The starting design, a 76-residue minibinder, was modelled with two helices lying across the target's strands and its own first strand paired with the target backbone. The target was an RCK C-terminal domain-containing protein from Archangium gephyra. All structures and binding effects were predicted by computation, and none was measured.

Target sequence: MQSSTELPNGYALAELRVPEHAAGKSLQELRLRQTHGLNVVAIQHRGVVNEPIPEAMLCAGEVLLVAGRGERVAALARLWDPER

Starting design: SELLELFNINFKEIFSGGQISGVFNLDDEDDRELLELLIAFFKEIVKDDKSKVEVVFKPYKTEDGENWVNARFLRQ

This is the structural model for those sequences.
């Protein structure tokens, strides 16, 4: 997790780097909402920020701007930690 | 402001073309609350730039009848 900020009522907004094992999948295939309870609201690739297009393939090193419950953000950040 | 300093994403550039958007289930209390909080957050982070945020909603209904919205955050 590159950065995060708390929102009221236990929500968080965070930047998460796409790990190698998630690269090559689309946002639709990752099922972040269904599986992790997270909403993706932006994708940054090499300094360029775009809307999250569900069918577009993700690259390693892209940064997702995600929102949801703070514990859900933290859990995904741990799963995506490259040191694991 | 300091909120902008917490993120690597350049919010000034990402608002120029509706580069922030999300889908929210209006039948889900958590999604409604999150949407309201995100609107407030993005409006706050542009205050120092003398900008305003407009949120454009595109409602849709899923196959199982749930009411969803695609919310696009646009800089005025």

In binder helix 1, Phe7, Ile9 and Phe11 covered a patch including target Leu13, Glu15 and Leu65. Binder Ile20 and Ser21 met target Val41. In helix 2, Leu34, Leu37, Leu38 and Phe41 lay over target Leu7, Pro8, Tyr11, Leu13 and Ala67.

Step 1, Q19G+N70R, was predicted to strengthen binding and became the current lead. Glycine at loop position 19 gave up packing on target Val49 and a backbone hydrogen bond with target Glu51, while binder Ser16 and Gly17 gained hydrogen bonds to the Val49 backbone. A more flexible loop may have allowed this shift. Position 70, in strand 3, made no lasting contact before or after, and neither swap was tested alone.

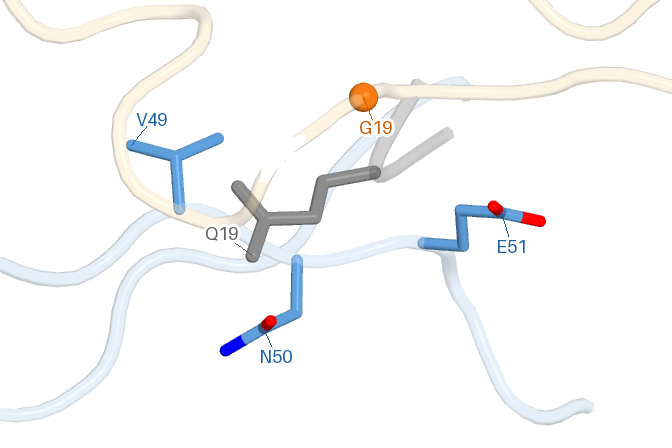
Q19G beside target Val49, Asn50 and Glu51, with the old side chain gray, the new residue orange and target residues blue. These views use one predicted model apiece and draw its polar contacts as dashes; the text follows the consensus of the predictions, so the two can differ.

Step 2, L3I+S21L, was expected to hurt greatly and was dropped. In strand 1, Ser21 had paired with the backbone of target Val41 and hydrogen-bonded to target Glu51. Leucine did neither, perhaps because its branched bulk disturbed the strand pairing. Position 3, in helix 1, stayed off the interface.

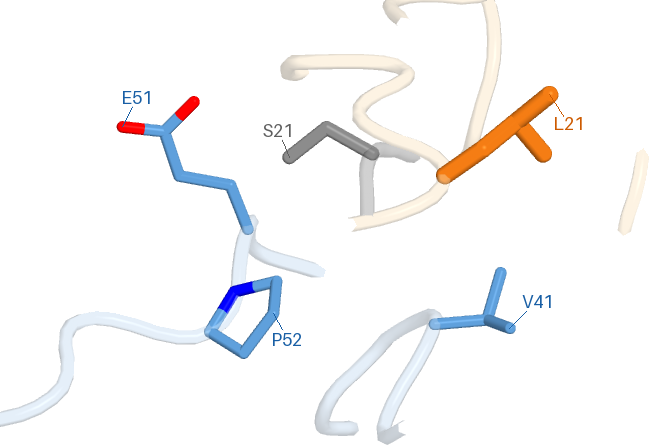
S21L with target Val41, Glu51 and Pro52.

In step 3, L3I+I14F was predicted to weaken binding, leaving the current lead in place. Ile14 of helix 1 had rested on target Leu65, and phenylalanine also reached target Ala42 and Val49. However, binder Ser16 lost its hydrogen bond to Val49, suggesting that the ring fitted at its neighbours' expense.

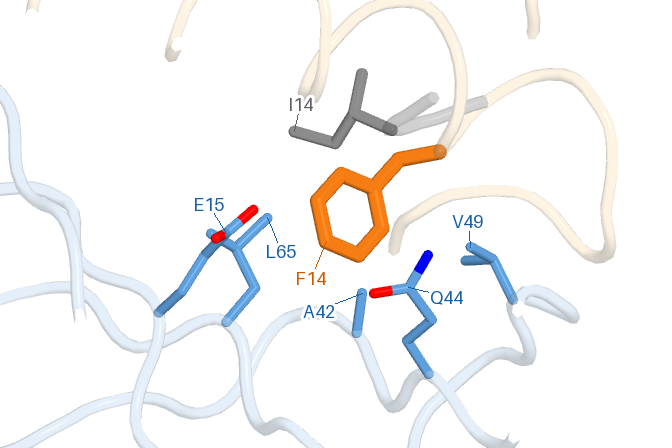
I14F among target Ala42, Val49 and Leu65.

Step 4, N10R+G17Q+V23D+W68F, was predicted to be beneficial and was carried forward. In helix 1, Asn10 had only grazed target Glu15, whereas the longer, positive arginine formed a salt bridge with it and hydrogen-bonded to target Gln44. Gln17 replaced glycine's backbone pairing with hydrogen bonds to the backbone of target Gly47 and Val49, and packed against Val49. Binder positions 23 and 68 kept their contacts with target Arg33. The new helix 1 contacts offered a plausible explanation, although no swap was isolated.

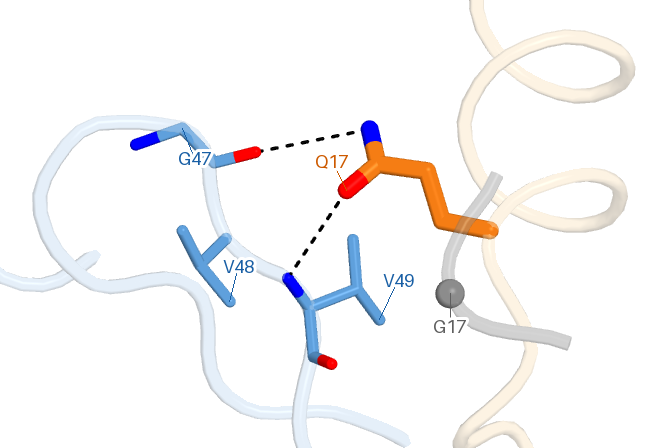
G17Q near target Gly47, Val48 and Val49, with the old binder superimposed on the new pose.

Step 5, I20V+I45L, was predicted to be deleterious and was not kept. Loop residue 20 still touched target Val41, and position 45 in helix 2 remained out of contact. Valine may have filled the site less fully, and binder Arg10 also lost its hydrogen bond to target Gln44.

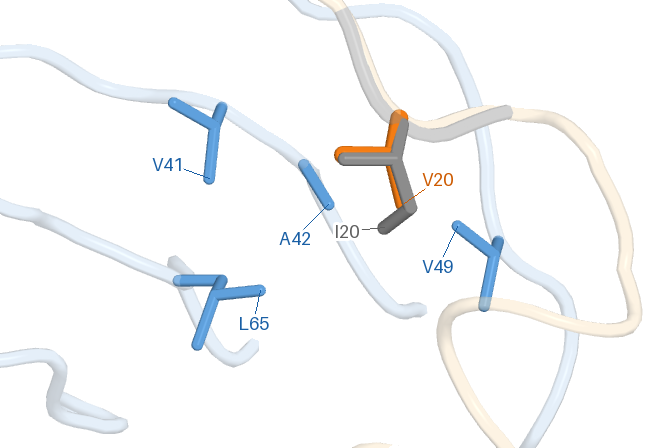
I20V with target Val41, Ala42, Val49 and Leu65.

The swaps of step 6, I14M+D30A+D31N+F68H, were expected to hurt and were discarded. Met14 retained target Val49 but lost isoleucine's packing on target Glu15 and Gln44. Neutralizing Asp30 and Asp31 in helix 2 removed their salt bridges to target Arg69 and Arg33, and His68 in strand 3 scarcely reached Arg33, where phenylalanine had packed. Any of these losses could have contributed.

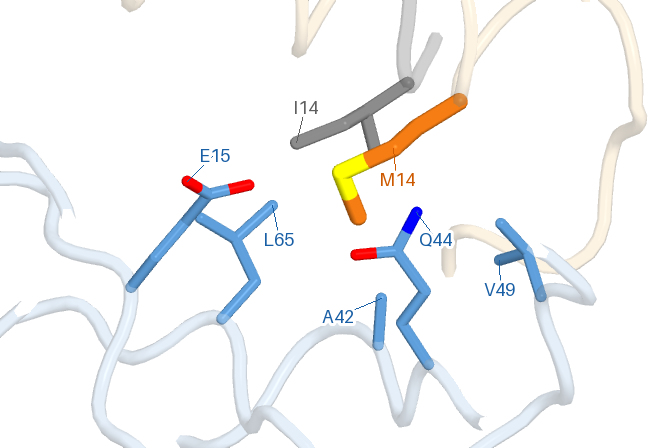
I14M among target Glu15, Gln44 and Val49.

For step 7, N8H+S21A, weaker binding was predicted, so the current lead stood. His8 in helix 1 lacked asparagine's hydrogen bond to target Thr5. Ala21 preserved serine's contacts with target Val41 and Glu51, although binder Ile20 slipped off Val41.

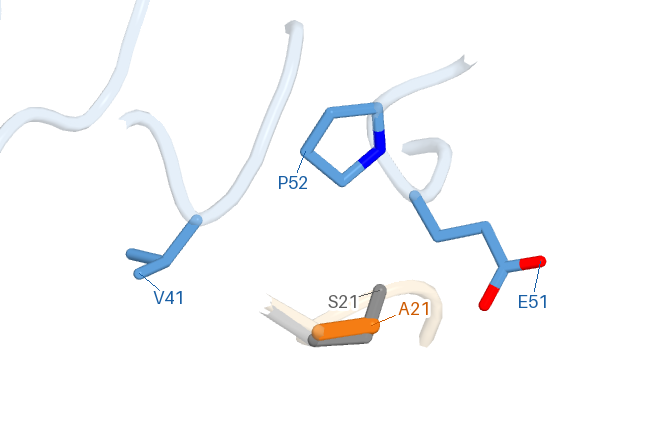
S21A beside target Val41, Glu51 and Pro52.

Step 8, I20A+S21A, was predicted to weaken binding greatly and was rejected. Ala21 again kept its contacts, but Ala20 only brushed target Val41, against which isoleucine had packed. Together with step 5, this suggested that position 20 needed a substantial hydrophobic side chain.

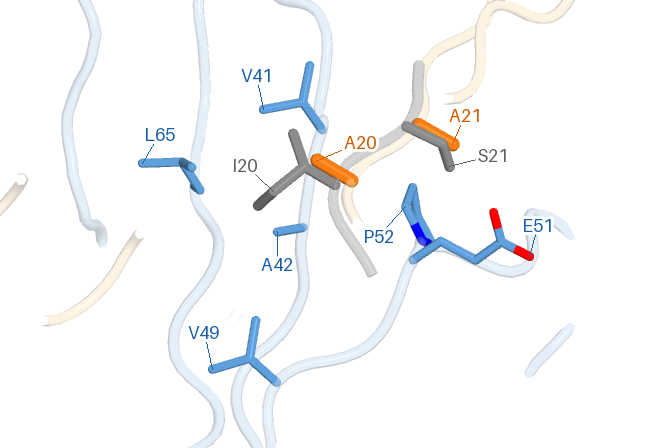
I20A+S21A with target Val41, Ala42, Val49 and Glu51.

In step 9, S16R+S21A was expected to help, and it became the current lead. Neither serine nor arginine at position 16 in helix 1 engaged the target steadily, and Ala21 matched serine's contacts. Elsewhere, binder Phe42 gained packing on target Leu13, while binder Asn8 lost its bond to target Thr5. The contacts did not clearly explain the gain, but alanine at 21 was evidently tolerated.

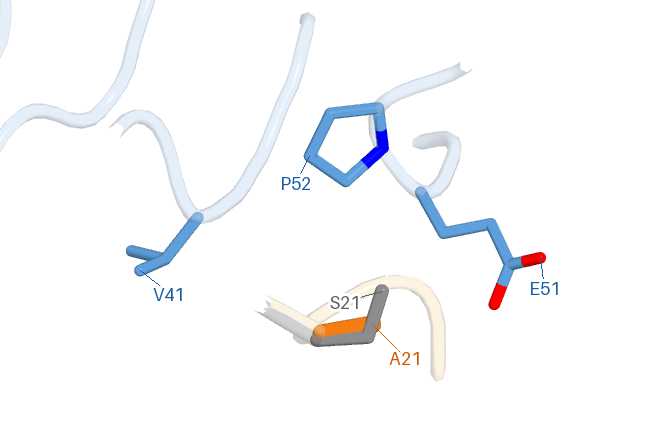
S21A and the nearby target Val41, Glu51 and Pro52.

Step 10, L37V+L38F, was predicted to be strongly deleterious and was dropped. In helix 2, Val37 kept target Pro8 but exchanged Tyr11 for Leu7, while Phe38 kept target Leu13 but exchanged Ala67 for Val41. Both swaps stayed hydrophobic, so the leucines probably suited this surface through their shape.

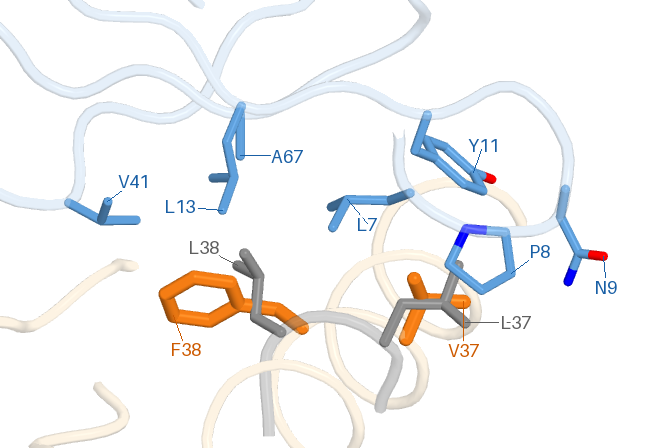
L37V+L38F over target Leu7, Pro8, Tyr11, Leu13, Val41 and Ala67.

R10K+A21R, in step 11, was expected to hurt severely and was not retained. Lys10 preserved the salt bridge to target Glu15 but lost the hydrogen bond to target Gln44. Arg21 kept alanine's contacts and added a bond to the backbone of target Pro52. Meanwhile binder Arg70 lost the salt bridge it had by then formed with target Glu51, possibly through competition between the arginines.

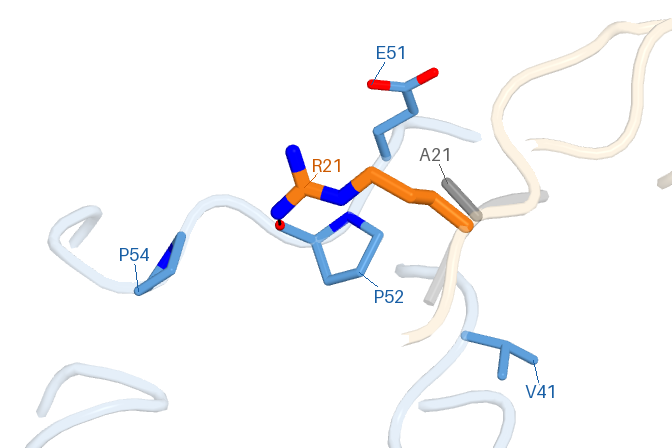
A21R with target Val41, Glu51, Pro52 and Pro54.

Step 12, I14V+N25Y+L38F+F68L, was predicted to weaken binding greatly, and the current lead was unchanged. The shorter Val14 no longer reached target Glu15 or Gln44, and Phe38 traded target Leu13 for Val41. Leu68 released target Arg33, while Tyr25 in strand 1 packed against that arginine, which Asn25 had only skimmed. Both designs carrying Phe38 thus fared poorly, though always with other swaps present.

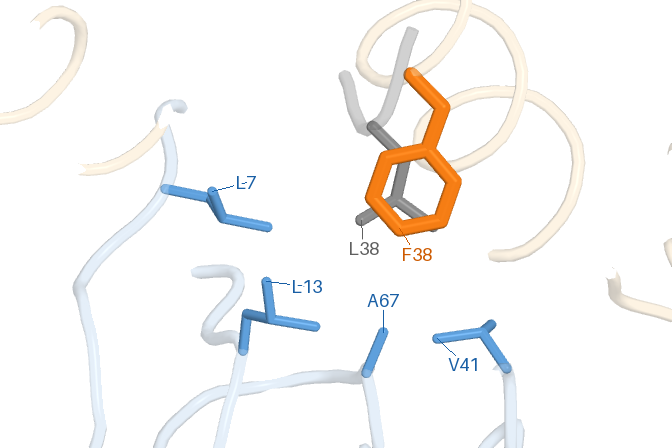
L38F among target Leu7, Leu13, Val41 and Ala67.

Step 13, D23W+L37V, was predicted to be highly deleterious and was discarded. In strand 1, Trp23 reached target Pro54 and kept the backbone bond to target Arg33, but lost that to target Asn39. Val37 again left target Tyr11, and binder Phe11 lifted off target Ser3, Ser4 and Thr5. The new aromatic contact apparently could not offset these changes.

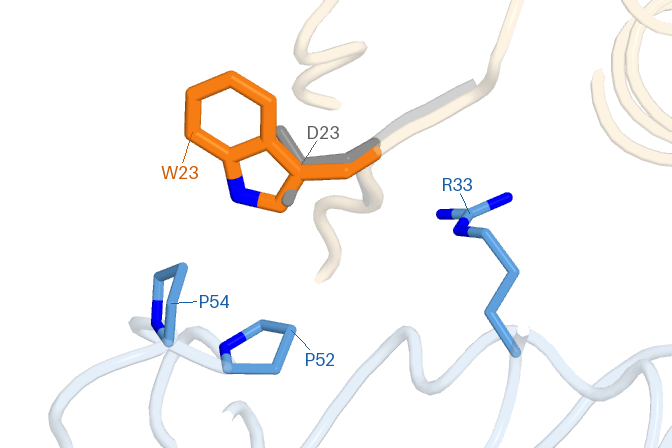
D23W near target Arg33, Pro52 and Pro54.

In step 14, F11V+I20A+L37A+L74F was expected to hurt and was set aside. Binder Phe11 had spanned target Ser3, Ser4, Thr5, Leu13 and Leu65, and valine held none of them. Ala20 largely withdrew from target Val41, Ala37 exchanged target Tyr11 for Leu7, and position 74 in strand 3 stayed outside the interface. Lost hydrophobic volume was the likely cause.

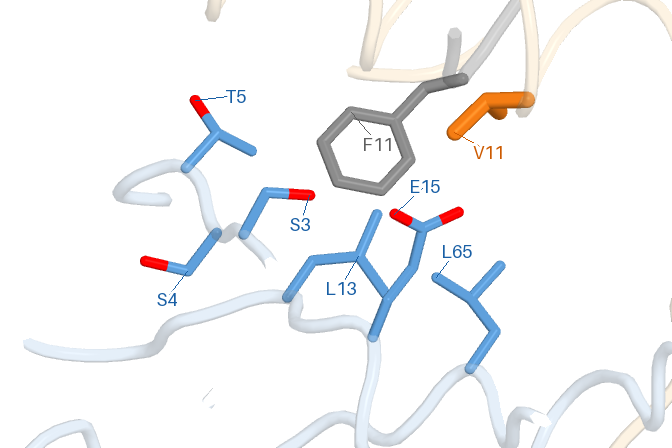
F11V with target Ser3, Ser4, Thr5, Leu13 and Leu65.

Much weaker binding was predicted for step 15, F24W+E33A+L34M+F42Y, which was not kept. In helix 2, Ala33 could not make glutamate's hydrogen bonds to target Asn9 and Tyr11, Met34 traded target Asn39 for Gly68, and Tyr42 lost target Leu13. Trp24 in strand 1 kept target Asn39 and added Val41, seemingly too little to compensate.

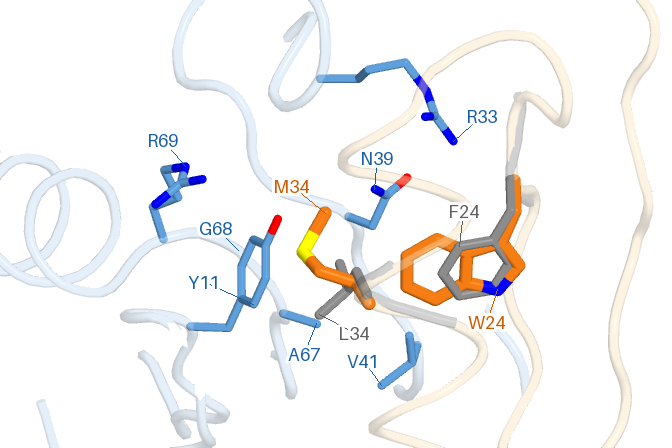
F24W+L34M among target Tyr11, Asn39, Val41, Ala67 and Gly68.

Step 16, F7S+L38V, was predicted to be roughly neutral, and the current lead was retained. In helix 1, Ser7 replaced packing on target Ser3 and Ser4 with a hydrogen bond to the Ser4 backbone, a reasonable match for that polar stretch. Val38 lost leucine's close fit against target Leu13 and Ala67. Either both swaps were tolerated or their effects cancelled.

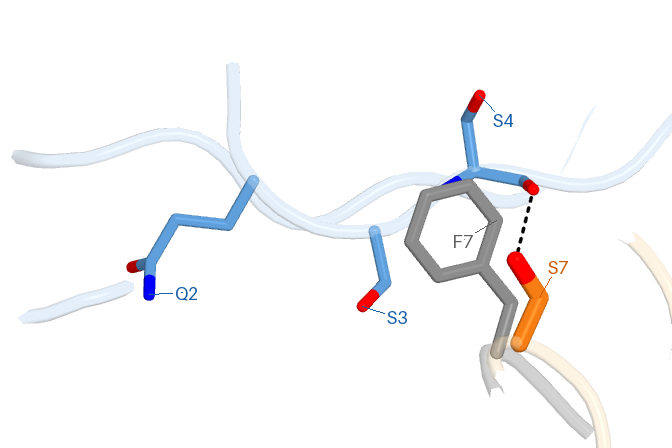
F7S beside target Gln2, Ser3 and Ser4.

The best design overall was that of step 9, which carried N10R+S16R+G17Q+Q19G+S21A+V23D+W68F+N70R. It was predicted to bind far better than the start, with a confidently modelled interface.

Final design: SELLELFNIRFKEIFRQGGIAGDFNLDDEDDRELLELLIAFFKEIVKDDKSKVEVVFKPYKTEDGENFVRARFLRQ

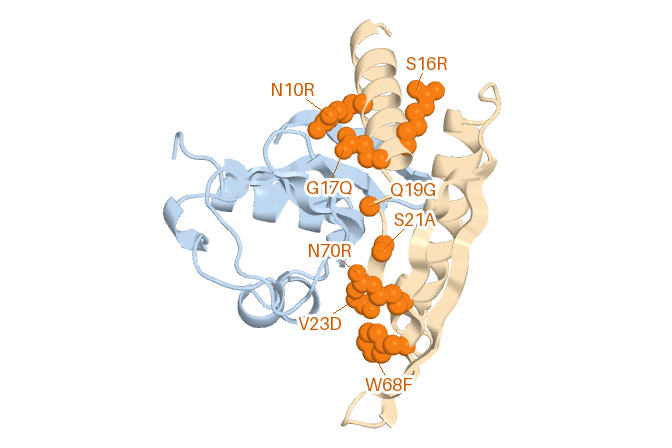
The whole final complex, with the target pale blue, the binder pale orange and side chains that differ from the start as orange spheres.

The predictions favored a closely fitted hydrophobic core: binder Phe11 over target Leu13 and Leu65, Ile14 against target Val49, Ile20 on target Val41, and Leu34, Leu37, Leu38, Phe41 and Phe42 across the surface around target Tyr11, Leu13 and Ala67. They also favored a small residue at binder position 21, preserving backbone pairing with target Val41, and the best design had glycine at nearby position 19.

Around this core, the favored binder offered complementary polar groups: Arg10 for target Glu15 and Gln44, Gln17 for the backbone of target Gly47 and Val49, Asp30 and Asp31 for target Arg69 and Arg33, Glu33 for target Asn9 and Tyr11, and Arg70 and Arg72 for target Glu51. A large aromatic residue at 68 covered target Arg33.

The predictions disfavored designs that shrank binder positions 11, 20 or 37, replaced Ile14, put bulky residues at 21, placed phenylalanine at 38 or removed the contacting acids of helix 2. Because every step combined swaps, these preferences for individual positions remained inferences.